Researcher: An arginine on a helix of the target sits at the heart of this site, touched by both chains of an antibody Fv. The target is the THUMP domain of a probable tRNA sulfurtransferase from Staphylococcus aureus.

Its sequence is: NEITYRLSKIFGIKSISPVLKVEKTIEAMSAAAIKFAQQFEENSTFKIDVKRADKNFPMDTYELQRELGGTVLKQIENVSVNVKRPDHEIRVEVRLDAIYMYEEV

The starting Fv is: VH: QVQLQESGPGLVKPSQTLSLTCSFSGFSLTDTPDEVGWIRQPSGKGLEWLAHIPSEGSKKYNPSLKSRLTISKDTSKNQVSLKITSVTAADTAVYFCARIQAETESLDSWGQGTLVTVSS VL: DIQMTQSTSSLSASVGDRVTITCRASQSIDGWLNWYQQKPGKAVKLLIYWANRLQSGVPSRFSGSGSGTDYTLTISSLQQEDFATYFCQQGGSLPLTFGQGTKLEIK

Modelled complex:
Amino acid sequence: NEITYRLSKIFGIKSISPVLKVEKTIEAMSAAAIKFAQQFEENSTFKIDVKRADKNFPMDTYELQRELGGTVLKQIENVSVNVKRPDHEIRVEVRLDAIYMYEEV
Amino acid sequence: QVQLQESGPGLVKPSQTLSLTCSFSGFSLTDTPDEVGWIRQPSGKGLEWLAHIPSEGSKKYNPSLKSRLTISKDTSKNQVSLKITSVTAADTAVYFCARIQAETESLDSWGQGTLVTVSS
Amino acid sequence: DIQMTQSTSSLSASVGDRVTITCRASQSIDGWLNWYQQKPGKAVKLLIYWANRLQSGVPSRFSGSGSGTDYTLTISSLQQEDFATYFCQQGGSLPLTFGQGTKLEIK
């Protein structure tokens, strides 16, 4: 559960957001996704956004979005999905060494 | 805004290959998680999911039709194509393309559909 | 394959009525249930996803409920534009499958 930070620029304002380094299992990714979603406002919207640098990972983008999105919807009652204009975007980067998860700002 | 539109031949003879194209705008299949699929509806009957293709990862096909289906994409043109080989009258239907939201397995944007009739 | 059954193929109602449409899955689908509206000559419209979540831009008179195998779509006060055919669809497993539809007609 290593935490790192990334710098981003939104509307001309620089920002810092935490990045979780998680094990390459659906269980670890699900736990992290729930952790992010527990901080969302009631009735807010989200999207899972997956990028696979490790093309040999046994779950593809669709499968990962399905499983993680479904897990959040099952565990967090008052949130919804919005593909076009989500309030929160949970990014999932599947790399060779680990999974990196963060909320896009 | 998201828009999808189907194009197809209208009329196809039995045993030929049916080719369909979905042109879309308002999203892309490059590095996006968005996906496009095909659904058909014979006259007065229910909807049947045929296939879908993600931006990255494996194509998925309805197992009952898999041997006759090929889905492909051209990301530079924002197009997804479907081919159905060896068509019969049972393939007469309105064909729709739609964007699929992976988190819910829902078809959140649909085209208006194109009628394909298989007749000799 | 998971079979989706809408036991009512046609339903008559008047503007202002409360309407309930049901859908049953042949096995549990764990909330992976979506509802659609279809009108002739128009694109199919997603109304409800994940059993009870309202799609953006859909009027609040539409709501969904259910769990396991039994799901319902409710229109709390029917409007003239709501006369259409309604389909449920499961996403619990591939192939994605649809109910056969319930046509809502003017009484």

Modeller: That is target Arg66. I mark the antibody's heavy and light chains HC and LC, number each sequentially, and call the best design so far the template. All structures and binding outcomes here are computational estimates, and none has been measured.

Researcher: In the first round, does HC E56Y retain, exceed or fall short of the starting design's binding?

Modeller: It is predicted to fall short. HC Glu56, in CDR-H2, forms a salt bridge with target Lys55 and a hydrogen bond to target Thr61. Tyrosine has no charge to offer the lysine, which may be why the variant has no reliable modelled pose.

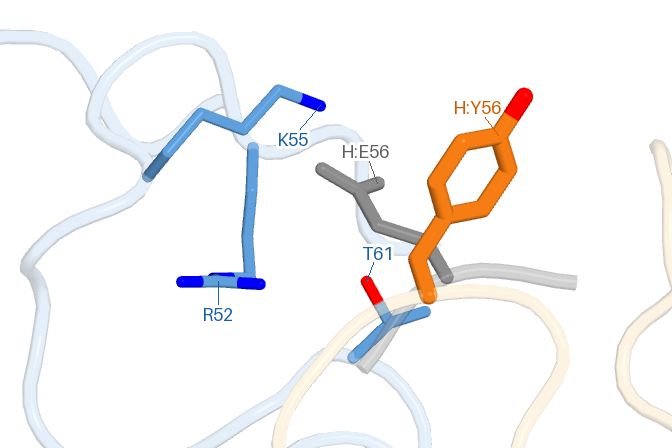
HC E56Y beside target Arg52, Lys55 and Thr61, with the old side chain gray, the new one orange and target residues blue. Here and below, any dashes link polar atoms that lie close in one sampled model; the text counts only contacts that most of the models share.

Researcher: Is LC D30Y bad news for binding?

Modeller: Yes, the prediction is bad news. LC Asp30, in CDR-L1, only grazes target Lys74, so lost contacts explain little. A bulky ring may fit poorly at this edge, though its placement is uncertain.

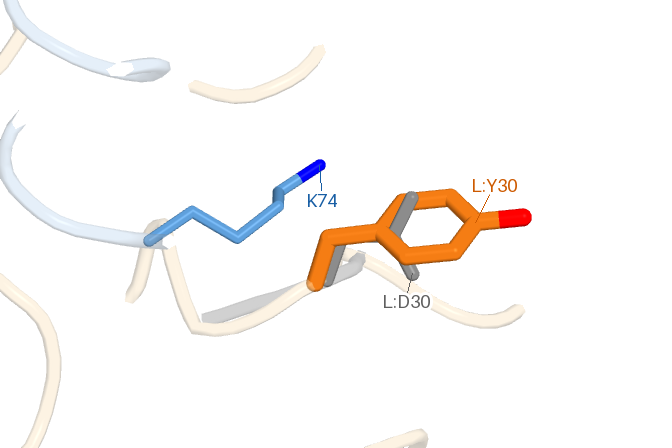
LC D30Y, overlaid on the template's pose, near target Lys74.

Researcher: Is it true that HC S58H with LC W50M/R53D binds more poorly than the template?

Modeller: Yes, computed binding is poorer. In the template, HC Ser58 in CDR-H2 has a backbone hydrogen bond with target Asp60. In CDR-L2, LC Trp50 rests against target Gly70, Leu73 and Lys74, while LC Arg53 hydrogen-bonds to the backbone of target Leu73 and Val79. The variant cannot be placed with confidence, and this round alone cannot apportion the blame.

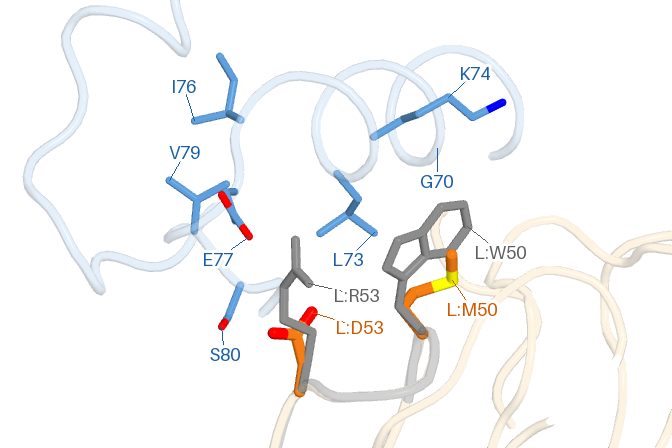
LC W50M/R53D, overlaid on the template's pose, with target Gly70, Leu73, Lys74 and Val79.

Researcher: What happens to binding if we go with LC R53V?

Modeller: It is expected to weaken, and no clear pose emerges. Arginine is long and can donate hydrogen bonds to backbone carbonyls such as those of target Leu73 and Val79. Valine's side chain has neither the reach nor the donors, which probably accounts for the loss.

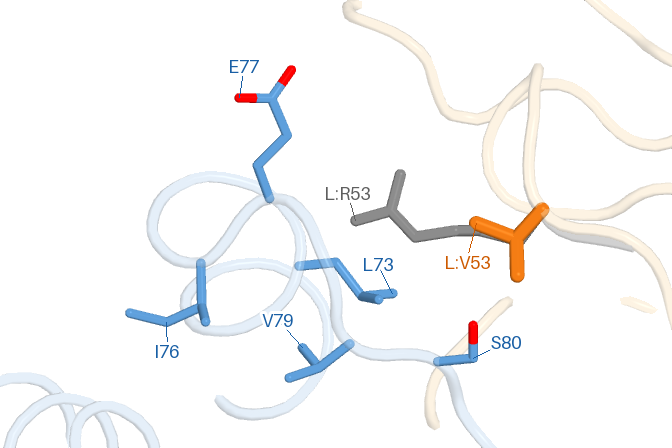
LC R53V, overlaid on the template's pose, with target Leu73, Ile76 and Val79.

Researcher: Does HC E103F make the association less stable?

Modeller: Yes, the modelled association is less stable. HC Glu103, in CDR-H3, pairs with the charge of target Lys47, hydrogen-bonds to the backbone of target Ile48 and lies against target Gln65, Gly69 and Val81. Phenylalanine cannot replace the polar contacts and may crowd the spot, although the variant's geometry is unresolved.

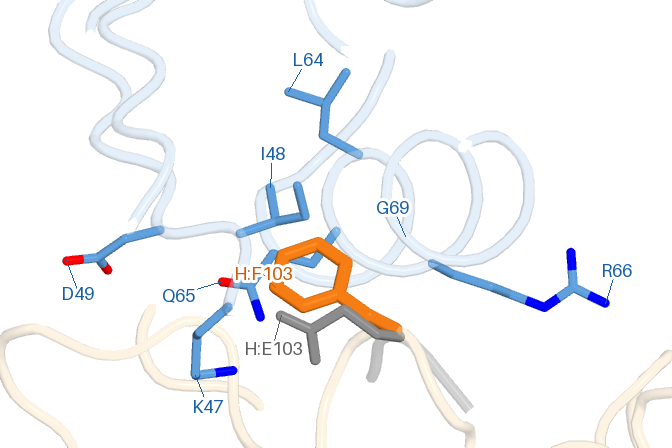
HC E103F, overlaid on the template's pose, with target Lys47, Ile48, Gln65 and Gly69.

Researcher: HC E103V: keep or toss, binding-wise?

Modeller: Toss; predicted binding worsens, again without a trustworthy pose. Valine is small, so crowding cannot be the whole story. Both replacements remove the carboxylate, suggesting that this spot favors a polar tip able to reach the backbone of target Ile48.

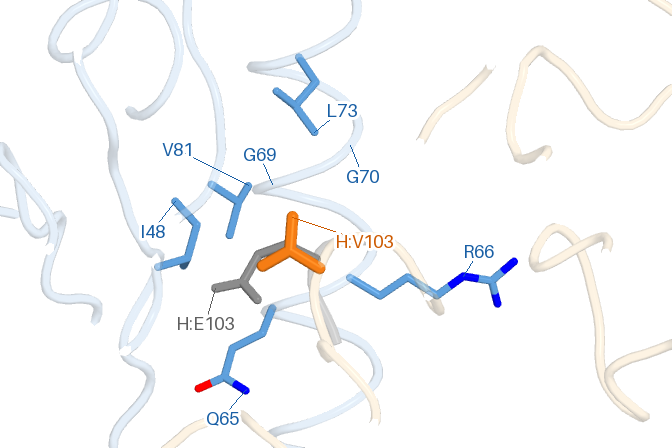
HC E103V among target Ile48, Gln65, Gly69 and Val81.

Researcher: Does LC W50V match, exceed or fall short of the template?

Modeller: Its computed binding falls short. Target Gly70 has no side chain, leaving room for a broad ring to lie on the helix beside target Leu73 and Lys74. Valine probably covers too little of that surface, though there is no dependable pose to confirm it.

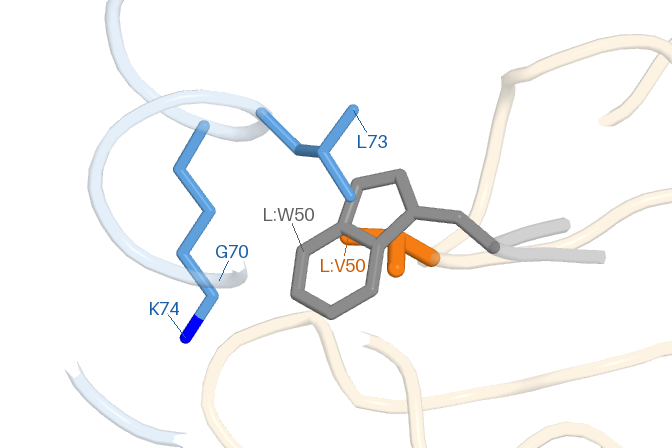
LC W50V with target Gly70, Leu73 and Lys74.

Researcher: Is HC D34Y with LC D30K/W32Y bad news for binding?

Modeller: Yes, as predicted here, and the new contacts are uncertain. In the template, HC Asp34 in CDR-H1 just brushes target Lys47 and Val83, while LC Trp32 in CDR-L1 leans on target Arg66 and Gly70. Shrinking that ring could cost packing, and LC Lys30 could repel target Lys74, but these effects are not separated.

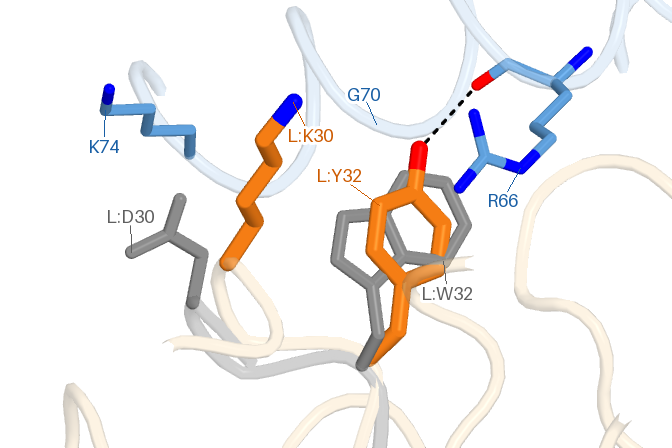
LC D30K/W32Y with target Arg66, Gly70 and Lys74.

Researcher: Is it true that LC R53D alone binds more poorly than the template?

Modeller: Yes, it is predicted to, with no settled pose. Like valine, aspartate is short and cannot donate side-chain hydrogen bonds to the backbone of target Leu73 and Val79. Its charge may also be unwelcome near target Glu77. This mutation could have sufficed to harm the earlier triple variant, though that does not clear the other two.

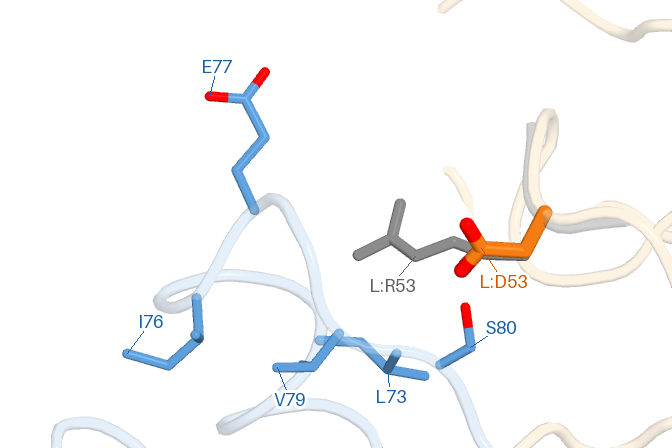
LC R53D, overlaid on the template's pose, with target Leu73, Glu77 and Val79.

Researcher: What happens if we go with HC E103Q/E105H and LC W32E?

Modeller: Modelled binding gets weaker. HC Glu105, in CDR-H3, hydrogen-bonds to target Tyr62, forms a salt bridge with target Arg66 and packs against both. This round removes that acid, the charge of HC Glu103 and the LC Trp32 ring beside the same arginine. Any of these losses could matter, and the complex is too uncertain to tell which.

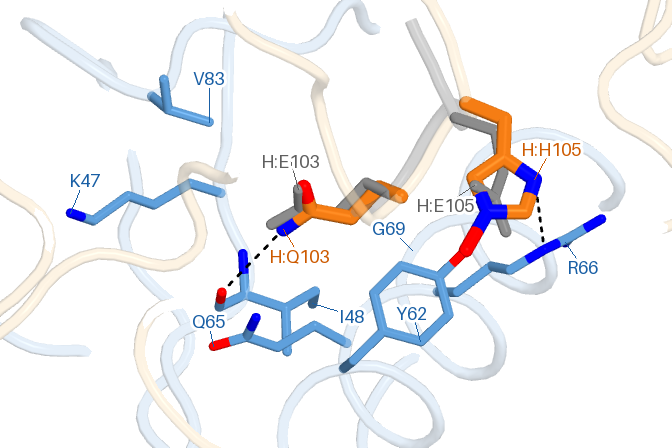
HC E103Q/E105H with target Lys47, Ile48, Tyr62 and Arg66.

Researcher: Does HC K60N make the association less stable?

Modeller: Yes, expected stability drops. HC Lys60, in CDR-H2, forms salt bridges with target Asp60 and Glu63. Asparagine is shorter and neutral, so it presumably leaves that acidic patch unpaired; no firm pose is available. The starting design remains the template.

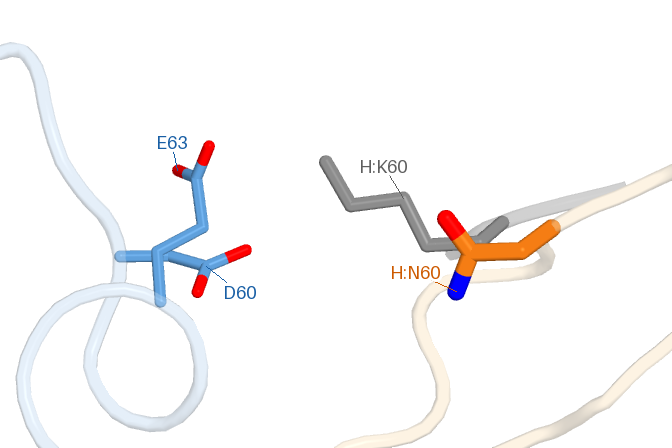
HC K60N with target Asp60 and Glu63.

Researcher: HC P33T/D34Y/Q101I: keep or toss?

Modeller: Keep; predicted binding improves greatly, and this becomes the template. In CDR-H1, HC Pro33 touches target Gln65, whereas the new threonine hydrogen-bonds to target Lys47 and meets target Val83. HC Tyr34 turns a glancing contact into packing on that valine. In CDR-H3, HC Gln101 contacts target Val81 and Val83, and isoleucine keeps only the latter.

A more nonpolar surround for target Val83 plausibly helps, though no single mutation can take the credit. The gain comes even as HC Glu103 loses its salt bridge with target Lys47, so that pairing appears dispensable here.

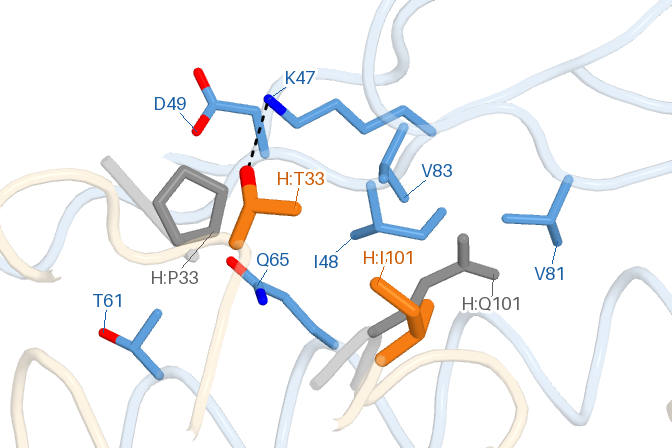
HC P33T/Q101I with target Lys47, Gln65, Val81 and Val83.

Researcher: Does LC R53W retain, exceed or fall short of this new template's binding?

Modeller: It falls far short in the prediction and has no credible pose. In this template, LC Arg53 hydrogen-bonds to the backbone of target Ile76 as well as Leu73 and Val79. Tryptophan offers bulk but cannot reproduce that spread of donors. Taken with valine and aspartate, it suggests that arginine's reach and bonding pattern are what count.

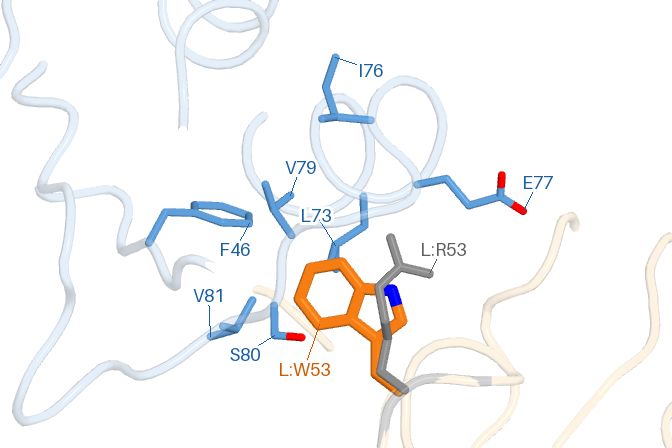
LC R53W, overlaid on the template's pose, with target Leu73, Ile76 and Val79.

Researcher: Is HC T33H bad news for binding?

Modeller: No, it is good news for computed binding, and histidine joins the template. It gives up threonine's hydrogen bond to target Lys47, bonds instead to the backbone of target Ile48, and nestles against target Lys47, Asp49, Gln65 and Val83. The larger polar ring seems to fill this mixed surface better. There are losses elsewhere: the salt bridge from HC Lys60 to target Asp60, and the packing of HC Ile101 on target Val83 and HC Glu105 on target Arg66.

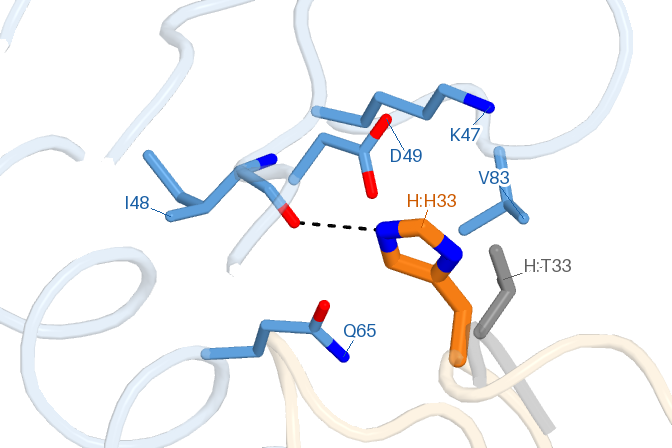
HC T33H with target Lys47, Ile48, Asp49, Gln65 and Val83.

Researcher: Is it true that LC D30G binds more poorly than the template?

Modeller: No, predicted binding is comparable, and the template stays as it is. By now LC Asp30 lies against target Lys74 and forms a salt bridge with it, while glycine makes no lasting contact. That bridge apparently adds little, so the earlier trouble with tyrosine more likely comes from its bulk.

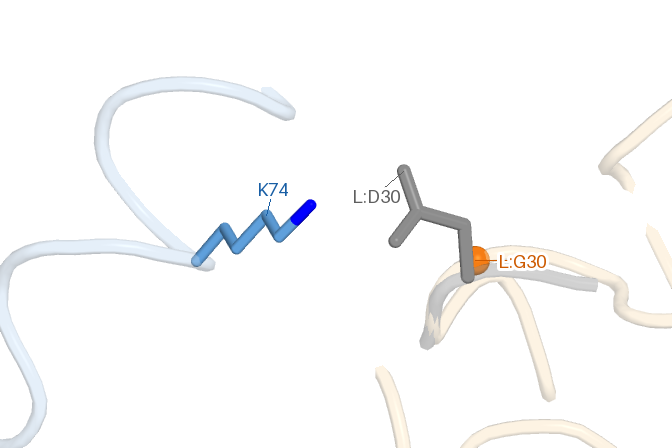
LC D30G near target Lys74.

Researcher: What happens to binding with LC G92E?

Modeller: Nothing really; it is modelled as roughly unchanged, and glycine stays. This CDR-L3 position hydrogen-bonds to target Arg66 through its backbone, which glutamate does too. The added carboxylate gains no salt bridge, despite the nearby positive charge.

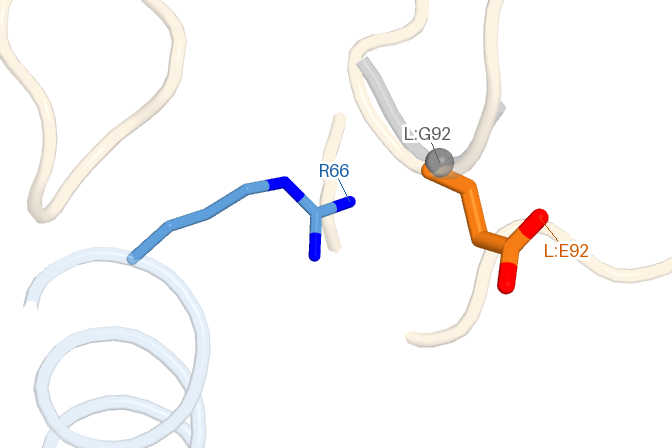
LC G92E beside target Arg66.

Researcher: Does HC E35A make the association less stable?

Modeller: No, it is predicted to become more stable, so alanine is carried forward. Both residues at this CDR-H1 position sit against target Tyr62, and alanine may do so without the cost of partly burying a charge. Nearby contacts also shift: HC Glu56 gains packing on target Thr61 and a backbone-to-backbone hydrogen bond with target Tyr62. HC Ile101 returns to target Val83, while HC His33 leaves target Gln65.

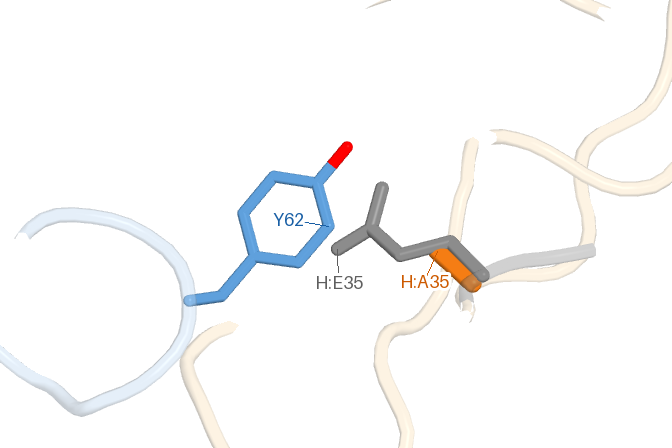
HC E35A beside target Tyr62.

Researcher: Which design ranks best overall?

Modeller: The one carrying HC P33H/D34Y/E35A/Q101I, with LC unchanged. Its predicted binding is far better than the start's, and its interface is modelled with confidence.

Its sequence is: VH: QVQLQESGPGLVKPSQTLSLTCSFSGFSLTDTHYAVGWIRQPSGKGLEWLAHIPSEGSKKYNPSLKSRLTISKDTSKNQVSLKITSVTAADTAVYFCARIIAETESLDSWGQGTLVTVSS VL: DIQMTQSTSSLSASVGDRVTITCRASQSIDGWLNWYQQKPGKAVKLLIYWANRLQSGVPSRFSGSGSGTDYTLTISSLQQEDFATYFCQQGGSLPLTFGQGTKLEIK

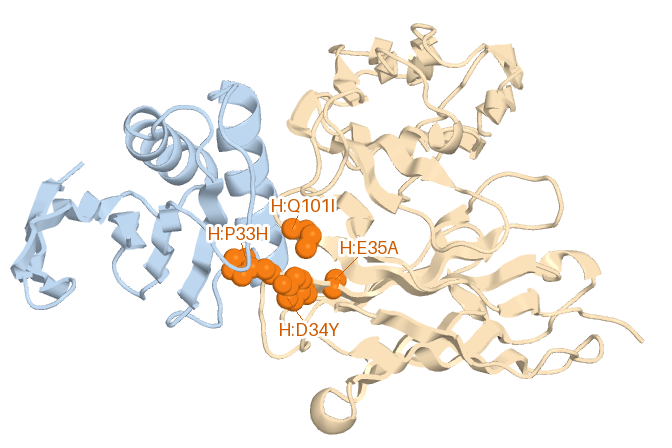
The whole final complex, with the target pale blue, the binder pale orange and side chains that differ from the start as orange spheres.

Researcher: What does this target want from a binder?

Modeller: The predictions favor surrounding target Arg66 with an acid at HC 105, a tryptophan at LC 32 and the backbone of LC 91 and 92, although those two side chains are only varied in combinations. Further along the helix, they favor the broad ring of LC Trp50 over target Gly70. Exposed target backbone suits long polar side chains, with LC Arg53 donating hydrogen bonds and HC Glu103 accepting. Complementary charges are preferred in CDR-H2, where HC Glu56 lies by target Thr61 and, at the start, Lys55, and HC Lys60 pairs with target Glu63.

They also favor histidine at HC 33, tyrosine at HC 34 and isoleucine at HC 101 together around target Val83, and a small, neutral alanine at HC 35 against target Tyr62. They argue against replacing LC Arg53, shrinking LC Trp50, making HC 103 nonpolar, removing the charge at HC 56 or HC 60, and putting a bulky ring at LC 30.